The target is a CBS domain-containing protein from Bacteroidota: MLAKDLISDTIPALHTSDTAITALNWMEIFKISHLPIVNNKELLGLISDVDIYDLNNPEEAVGNHELSLTRPFVYQNQHIYEVIEIVSRLKLTVIPVLNEDKEFLGLINLNDLLHYFSSLMAIQNPGGIIIIELNVNDYSLSEIAQIIETNDAKILSLYIDSHPDTMKLNITIKINKSDLTSILQTFERYNYNIKATFMENNELDDLYKDRYDSFIKFLDI

The starting design is a 66-residue minibinder: SPYYYFLTRDRRERLIISLTRYLKRTKHPKLKKLFRRFLFILKNDPELASRTFVDVLDEFDEIMAQ

Predicted starting complex, target first:
């Protein structure tokens, strides 16, 4: 997915003549804290609710204070990962999208970005989740895939969480099968460290967690 | 069975620490025997530890009910 594919059809940009009250009302309606100010396809800045509260006159046009505003944006052909990076780092609720000529095309809102990323990770698909921990030097995607596929299952999504200080990776795997028993047995035979699993049988997991925690408390007295 | 994989590496390591400390101070002969056996399994056969964990908890509860 590219930034142009993520542009909202519903959230408007502010014109320089729009009032501070209009901007706050739109922020409340759309549940966002930022809006772009645009004039004739030119992005002038991104105004926040905090910026508006610093105004002395709520009837004042938002364009009167544009010179003090930041101007974050992405280009239309940037990858969704680049969009997430900027939005996360700058703590934005929206990000403007420009073409190669720096003309404003629209904005991406944080809620839509979350929904698009959720589909990429197959979060709504039924299936189980396995988290394994291994050393960076022991990582083999081909072996992980073989373990899952020889057990009549497929990987729906996989991501790696690296910890550079420990030389360890946590690998989270979403699988199209809810009963993970044979897959987990195979991972253990290959000496993988299974850190956690998430399966459809949550009631029994909760029960054993309570017994485990009580047992640890007893031992530690 | 889903319980087979409840005992992750972190949970097994925690059990080893807590069982080792408890065994240094306990005077309870039935618990001492049970926990020495389980501690040996935890250290040497993680797969067997996972399969037997519920049985160990059940035996612990039986001993404590007496």
């Amino acid at each position: 997915m590219l930034a142009k594919d993520l542009i909202s059809d519903t959230i408007p940009a502010l014109h320089t003549s729009d009032t501070a009250i209009t901007a706050l009302n739109w922020m409340e309606i759309f549940k966002i804290s930022h809006l772009p100010i645009v004039n004739n396809k030119e992005l002038l800045g991104l105004i926040s609710d905090v910026d508006i509260y610093d105004l002395n006159n709520p009837e004042e046009a938002v364009g009167n204070h544009e010179l003090s505003l930041t101007r974050p944006f992405v280009y239309q052909n940037q990858h969704i990962y680049e969009v997430i990076e900027i939005v996360s780092r700058l703590k934005l609720t929206v990000i403007p999208v420009l073409n190669e000529d720096k003309e404003f095309l629209g904005l991406i809102n944080l809620n839509d970005l979350l929904h698009y990323f959720s589909s990429l990770m197959a979060i709504q698909n039924p299936g189980g989740i396995i988290i394994i921990e291994l050393n960076v030097n022991d990582y083999s995607l081909s072996e992980i895939a073989q373990i899952i596929e020889t057990n009549d299952a497929k990987i729906l999504s996989l991501y790696i969480d690296s910890h550079p200080d420990t030389m360890k990776l946590n690998i989270t795997i979403k699988i199209n099968k809810s009963d993970l028993t044979s897959i987990l047995q195979t991972f253990e035979r290959y000496n993988y460290n299974i850190k956690a699993t998430f399966m459809e049988n949550n009631e029994l997991d909760d029960l054993y967690k309570d017994r485990y925690d009580s047992f640890i408390k007893f031992l530690d007295i | 069975s889903p319980y087979y994989y409840f005992l992750t590496r972190d949970r097994r390591e925690r059990l080893i620490i807590s069982l080792t400390r408890y065994l240094k101070r306990t005077k309870h002969p039935k618990l001492k025997k049970l926990f020495r056996r389980f501690l040996f399994i935890l250290k040497n056969d993680p797969e067997l530890a996972s399969r037997t964990f519920v049985d160990v908890l059940d035996e612990f509860d039986e001993i404590m009910a007496q």

The site centers on a target helix bearing Y208, R211, Y212, F215, I216, F218, L219 and D220, which faces the binder's three helices. The binder's N-terminal loop also reaches target L184, Q185 and E188. Throughout, residues numbered up to 66 are the binder's, and higher numbers are the target's. All structures and binding effects, however plausible, are computed rather than measured.

For the variant carrying R9M and L31I, predicted association is on par with the starting design. In helix 1, R9 rests against N193, whereas methionine only grazes N191. In helix 2, isoleucine gives up L31's contact with F218. Neither original contact appears essential.

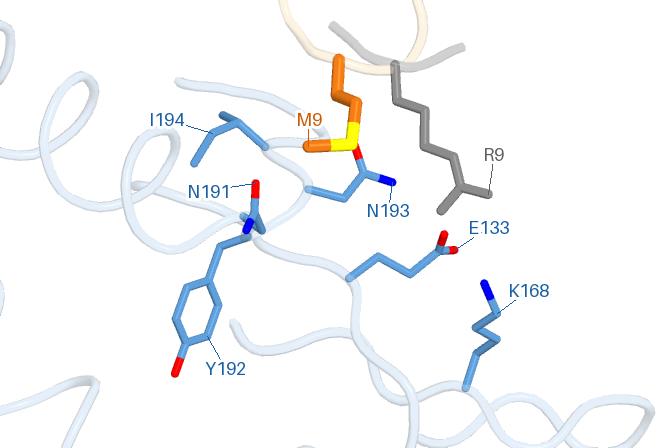
R9M near target N191 and N193, with the old side chain gray, the new one orange and target residues blue. Only one of the repeated predictions is pictured each time, with dashes for its possible hydrogen bonds; the text follows the consensus of the predictions, so the two can differ.

For L57I, the predicted verdict is neutral. This helix 3 position keeps its packing against R211 and F215 but loses a backbone hydrogen bond to R211. Either hydrophobic isomer seems to serve.

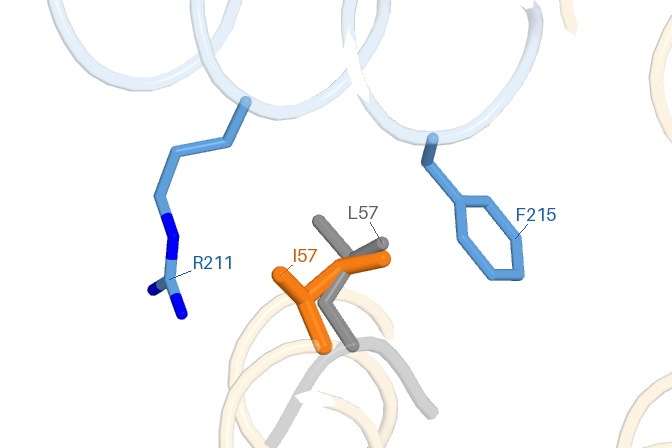
L57I beside target R211 and F215.

The F6Y, S18D, F60A variant is predicted to bind about as tightly as the current lead, still the starting design. Loop residue 6 moves from Y208, K209 and Y212 to L184, Q185 and E188, hydrogen-bonding to the last. D18 loses serine's hydrogen bond to D220, and A60 no longer reaches F215 or F218. Gains and losses may cancel.

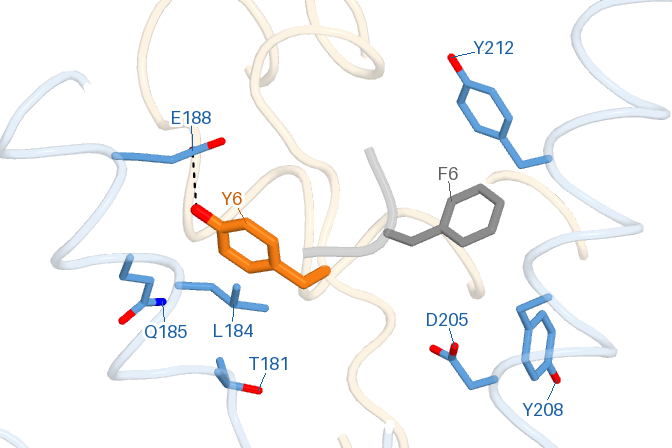
F6Y with target L184, Q185, E188, Y208 and Y212.

With Y5Q, L15Y and S18A, predicted binding worsens sharply. The complex cannot be modelled reliably, so the new contacts are unknown. Originally, Y5 lies against T181, L184, Q185 and E188, S18 hydrogen-bonds to D220, and L15 nestles among Y212, F215 and I216. Tyrosine may crowd that last spot, but no swap is isolated.

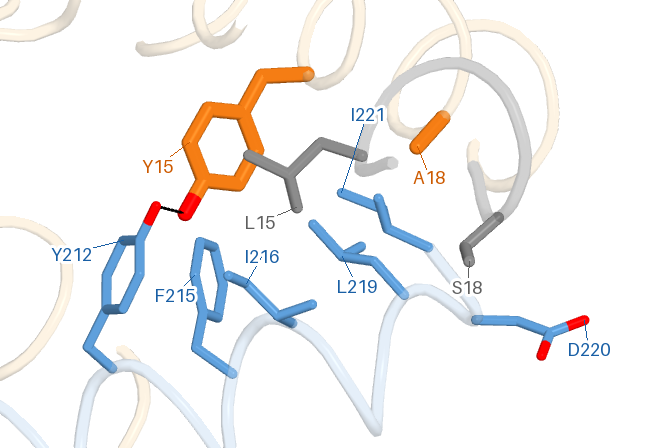
L15Y and S18A with target Y212, F215, I216, L219 and D220.

The Y5V mutant is expected to bind much as the current lead does. Valine gives up tyrosine's packing and hydrogen bonds around T181 and Q185 and touches Y208 instead, while F6 crosses to L184 and E188. The loop apparently compensates by trading partners.

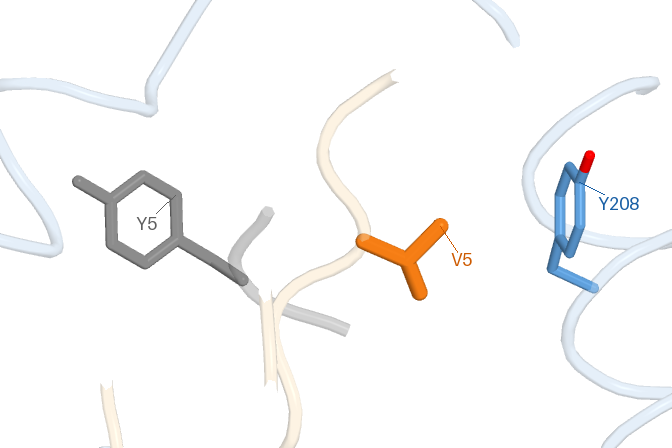
Y5V beside target Y208, with the old binder laid onto the new pose.

With T8L and L15I, association is predicted to be strongly disfavored, and no reliable pose emerges. In the lead, T8 only brushes I194 and K195. A larger residue there might disturb the loop, or isoleucine's branch near the backbone might fit poorly against Y212, F215 and I216.

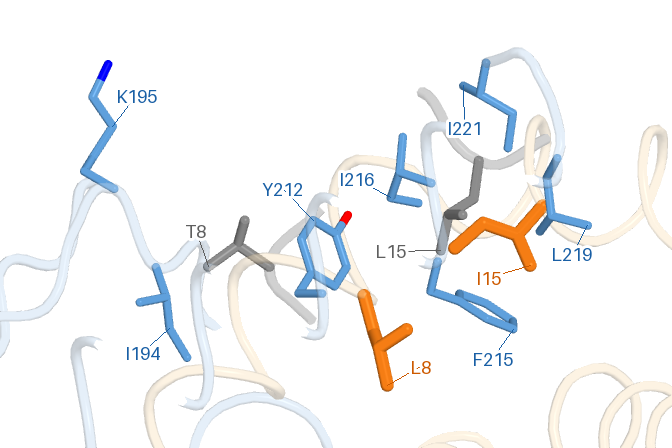
T8L and L15I with target I194, K195, Y212, F215 and I216.

For R11E, the predicted verdict is favorable, and this variant becomes the current lead. Both residues lie against Y212 and hydrogen-bond to it through their backbone, so direct contacts do not explain the gain. Glutamate may ease repulsion within an arginine-rich helix or suit nearby target K209. The loop also shifts, bringing Y5 onto Y208 and K209, and F6 onto L184.

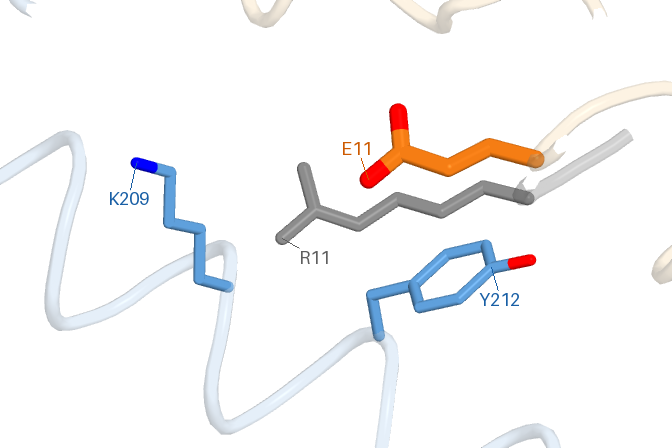
R11E beside target K209 and Y212.

The Y5F, L15M, L57I variant is predicted to bind more tightly than the current lead, and all three swaps are carried forward. F5 keeps Y208 and K209 without needing a hydroxyl, and flexible M15 keeps Y212, F215 and I216. I57 holds R211 and F215 but loses Y208 and the backbone hydrogen bond, while D58 gains a hydrogen bond to Y208. L57I was neutral alone earlier, but the credit here cannot be assigned.

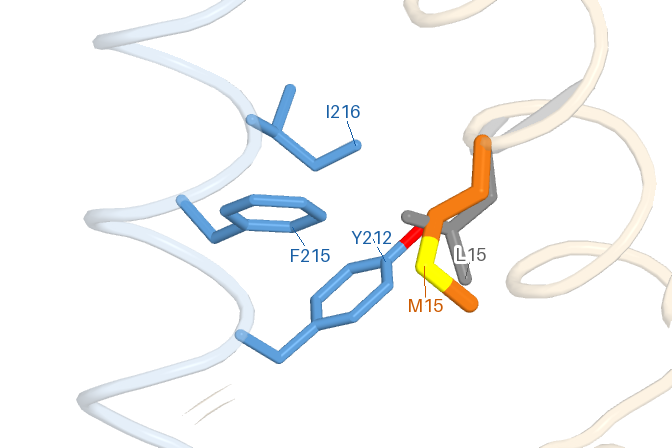
L15M among target Y212, F215 and I216.

With T8L and L31M, predicted binding falls steeply. L8 adds A196 to its contact with I194, and M31 still meets F218. However, the loop rearranges, and Y3 leaves L204, D205 and Y208. T8L is common to two large losses, which casts suspicion on it, although it is never tested alone.

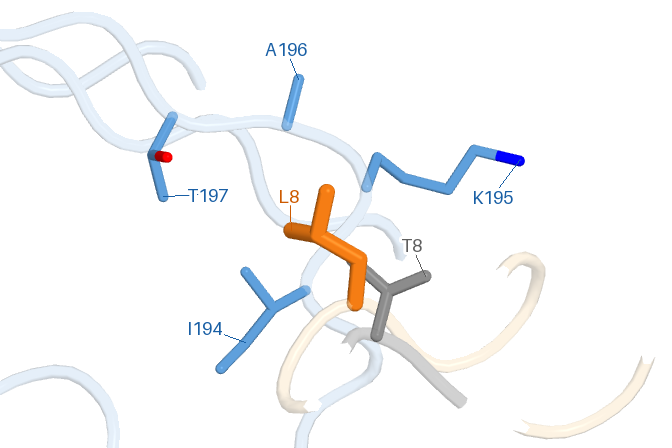
T8L beside target I194, K195, A196 and T197.

The Y3S, E11K mutant is expected to bind less avidly than the current lead. Serine loses Y3's packing against L204, D205 and Y208 and its hydrogen bond to D205. K11 keeps the Y212 contacts but restores the positive charge that R11E removed. Either swap could be responsible.

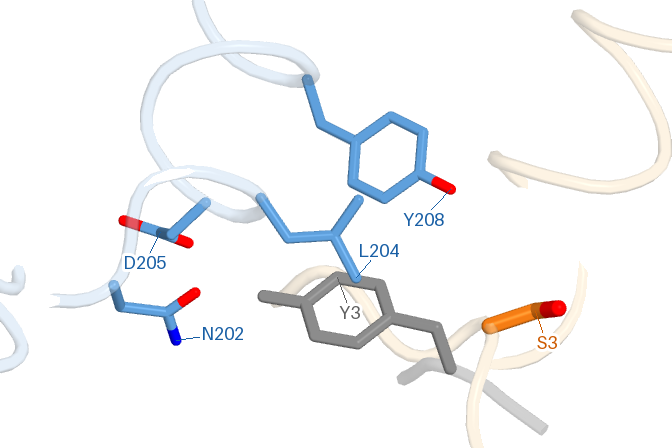
Y3S with target N202, L204, D205 and Y208.

For the binder carrying F6L and R9Y, predicted association is heavily disfavored. L6 still meets L184, E188 and I194, and Y9 still meets N193, though T8 loses I194. These contacts hardly explain so large a drop. Leucine may fill the patch less well than a ring, or tyrosine may be awkward at position 9.

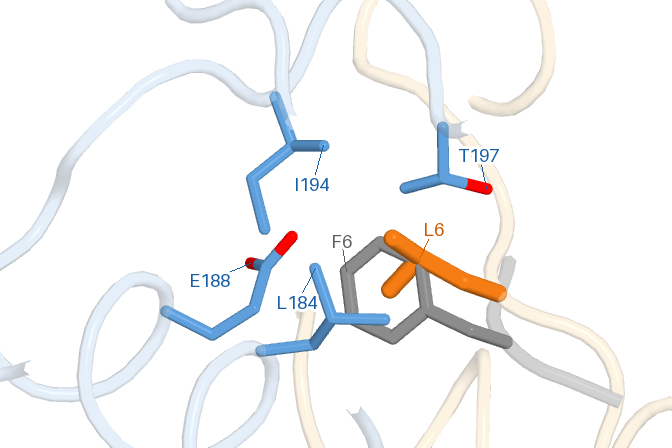
F6L with target L184, E188, I194 and T197.

For S50N with V56F, the predicted verdict is favorable, and both swaps enter the current lead. In helix 3, residue 50 makes no lasting target contact before or after. F56 reaches F215, which valine does not, and L19 joins it there, although L31 loses F218 and Y3 loses Y208. Fuller hydrophobic cover of F215 is the likeliest reason, though V56F is not isolated.

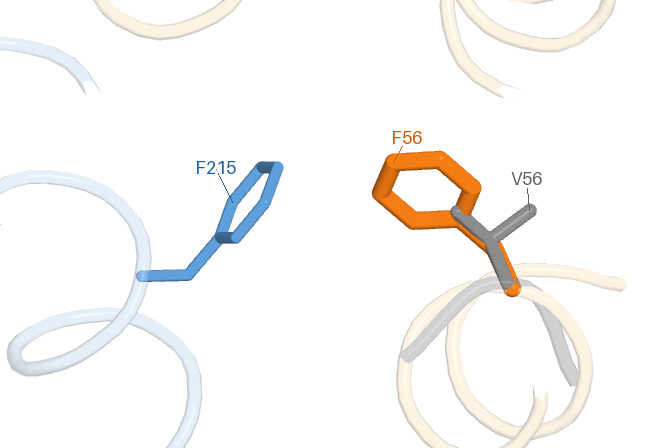
V56F beside target F215.

The R21K, D58N variant is predicted to bind about as tightly as the current lead. Neither arginine nor lysine at position 21 engages the target. N58 only skims Y208, so aspartate's hydrogen bond there seems dispensable.

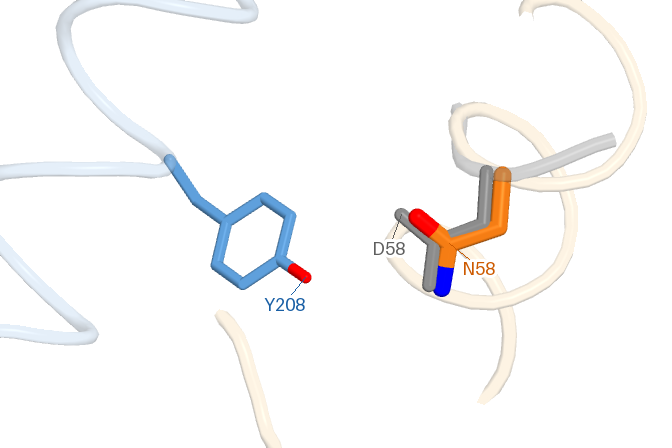
D58N beside target Y208.

With M15L, D58N and M64I, predicted binding holds. Leucine covers Y212, F215 and I216 as methionine does, and this time N58 keeps the hydrogen bond to Y208. I64, late in helix 3, loses contact with F218 at no evident cost.

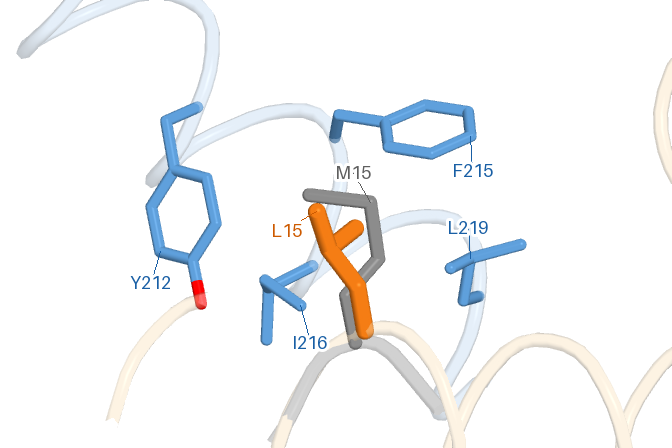
M15L with target Y212, F215, I216 and L219.

The P2D, R14A, D58N mutant is expected to bind about as well as the current lead. Position 2 stays clear of the target, and N58 merely brushes Y208. Alanine gives up R14's salt bridge to D220 and most of its contact with I216. That charge pair may be worth little because water competes for it.

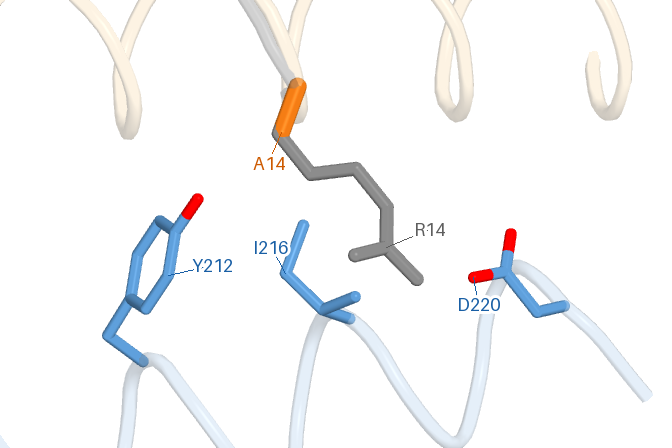
R14A with target Y212, I216 and D220.

With M15L and M64I, predicted association is on par with the current lead. L15 again preserves the contacts with Y212, F215 and I216, while I64 loses F218. This suggests that methionine at position 15 has no special advantage over leucine.

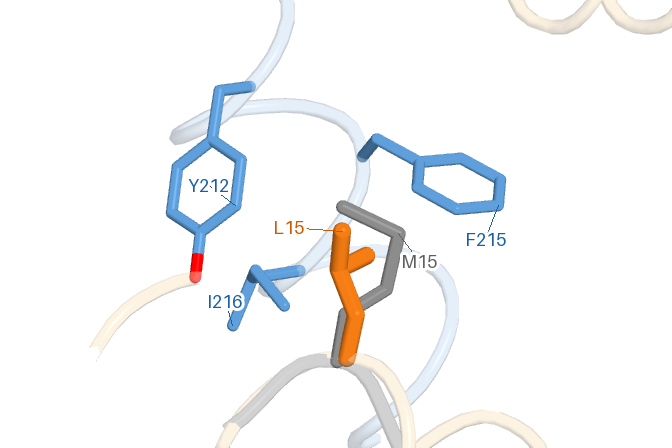
M15L among target Y212, F215 and I216.

The best design carries Y5F, R11E, L15M, S50N, V56F and L57I. It is predicted to bind far better than the start, with a confidently modelled interface: SPYYFFLTRDERERMIISLTRYLKRTKHPKLKKLFRRFLFILKNDPELANRTFVDFIDEFDEIMAQ

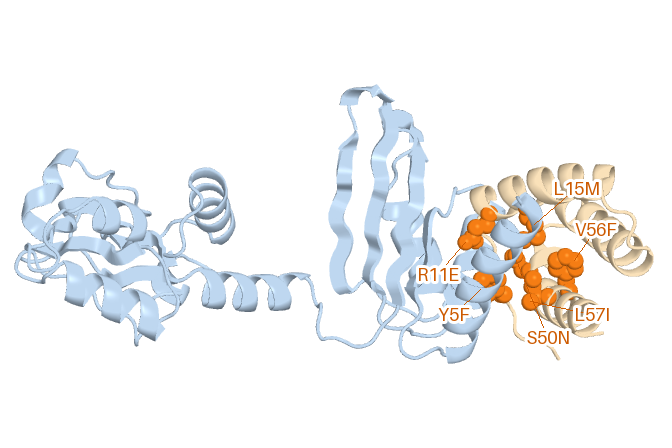
The final complex, with the target pale blue, the binder pale orange and side chains that differ from the start as orange spheres.

The predictions favor a binder that covers the target's Y212, F215, I216, F218 and L219 with hydrophobic side chains. That means leucine or methionine at position 15, leucine or isoleucine at 57 and probably phenylalanine at 56, supported by L19, Y22, F35 and F53. At position 11 they favor glutamate over a positive residue. In the loop, the best arrangement places Y3 by L204 and D205, F5 on Y208 and K209, and F6 on L184, E188 and I194. The polar contacts of positions 14 and 58, and those of 31 and 64 with F218, appear negotiable.

The swaps to avoid are those found in variants with predicted losses, chiefly T8L, tyrosine or isoleucine at 15, F6L with R9Y, and Y3S with E11K. Each was tested only alongside other changes, so the individual blame remains uncertain.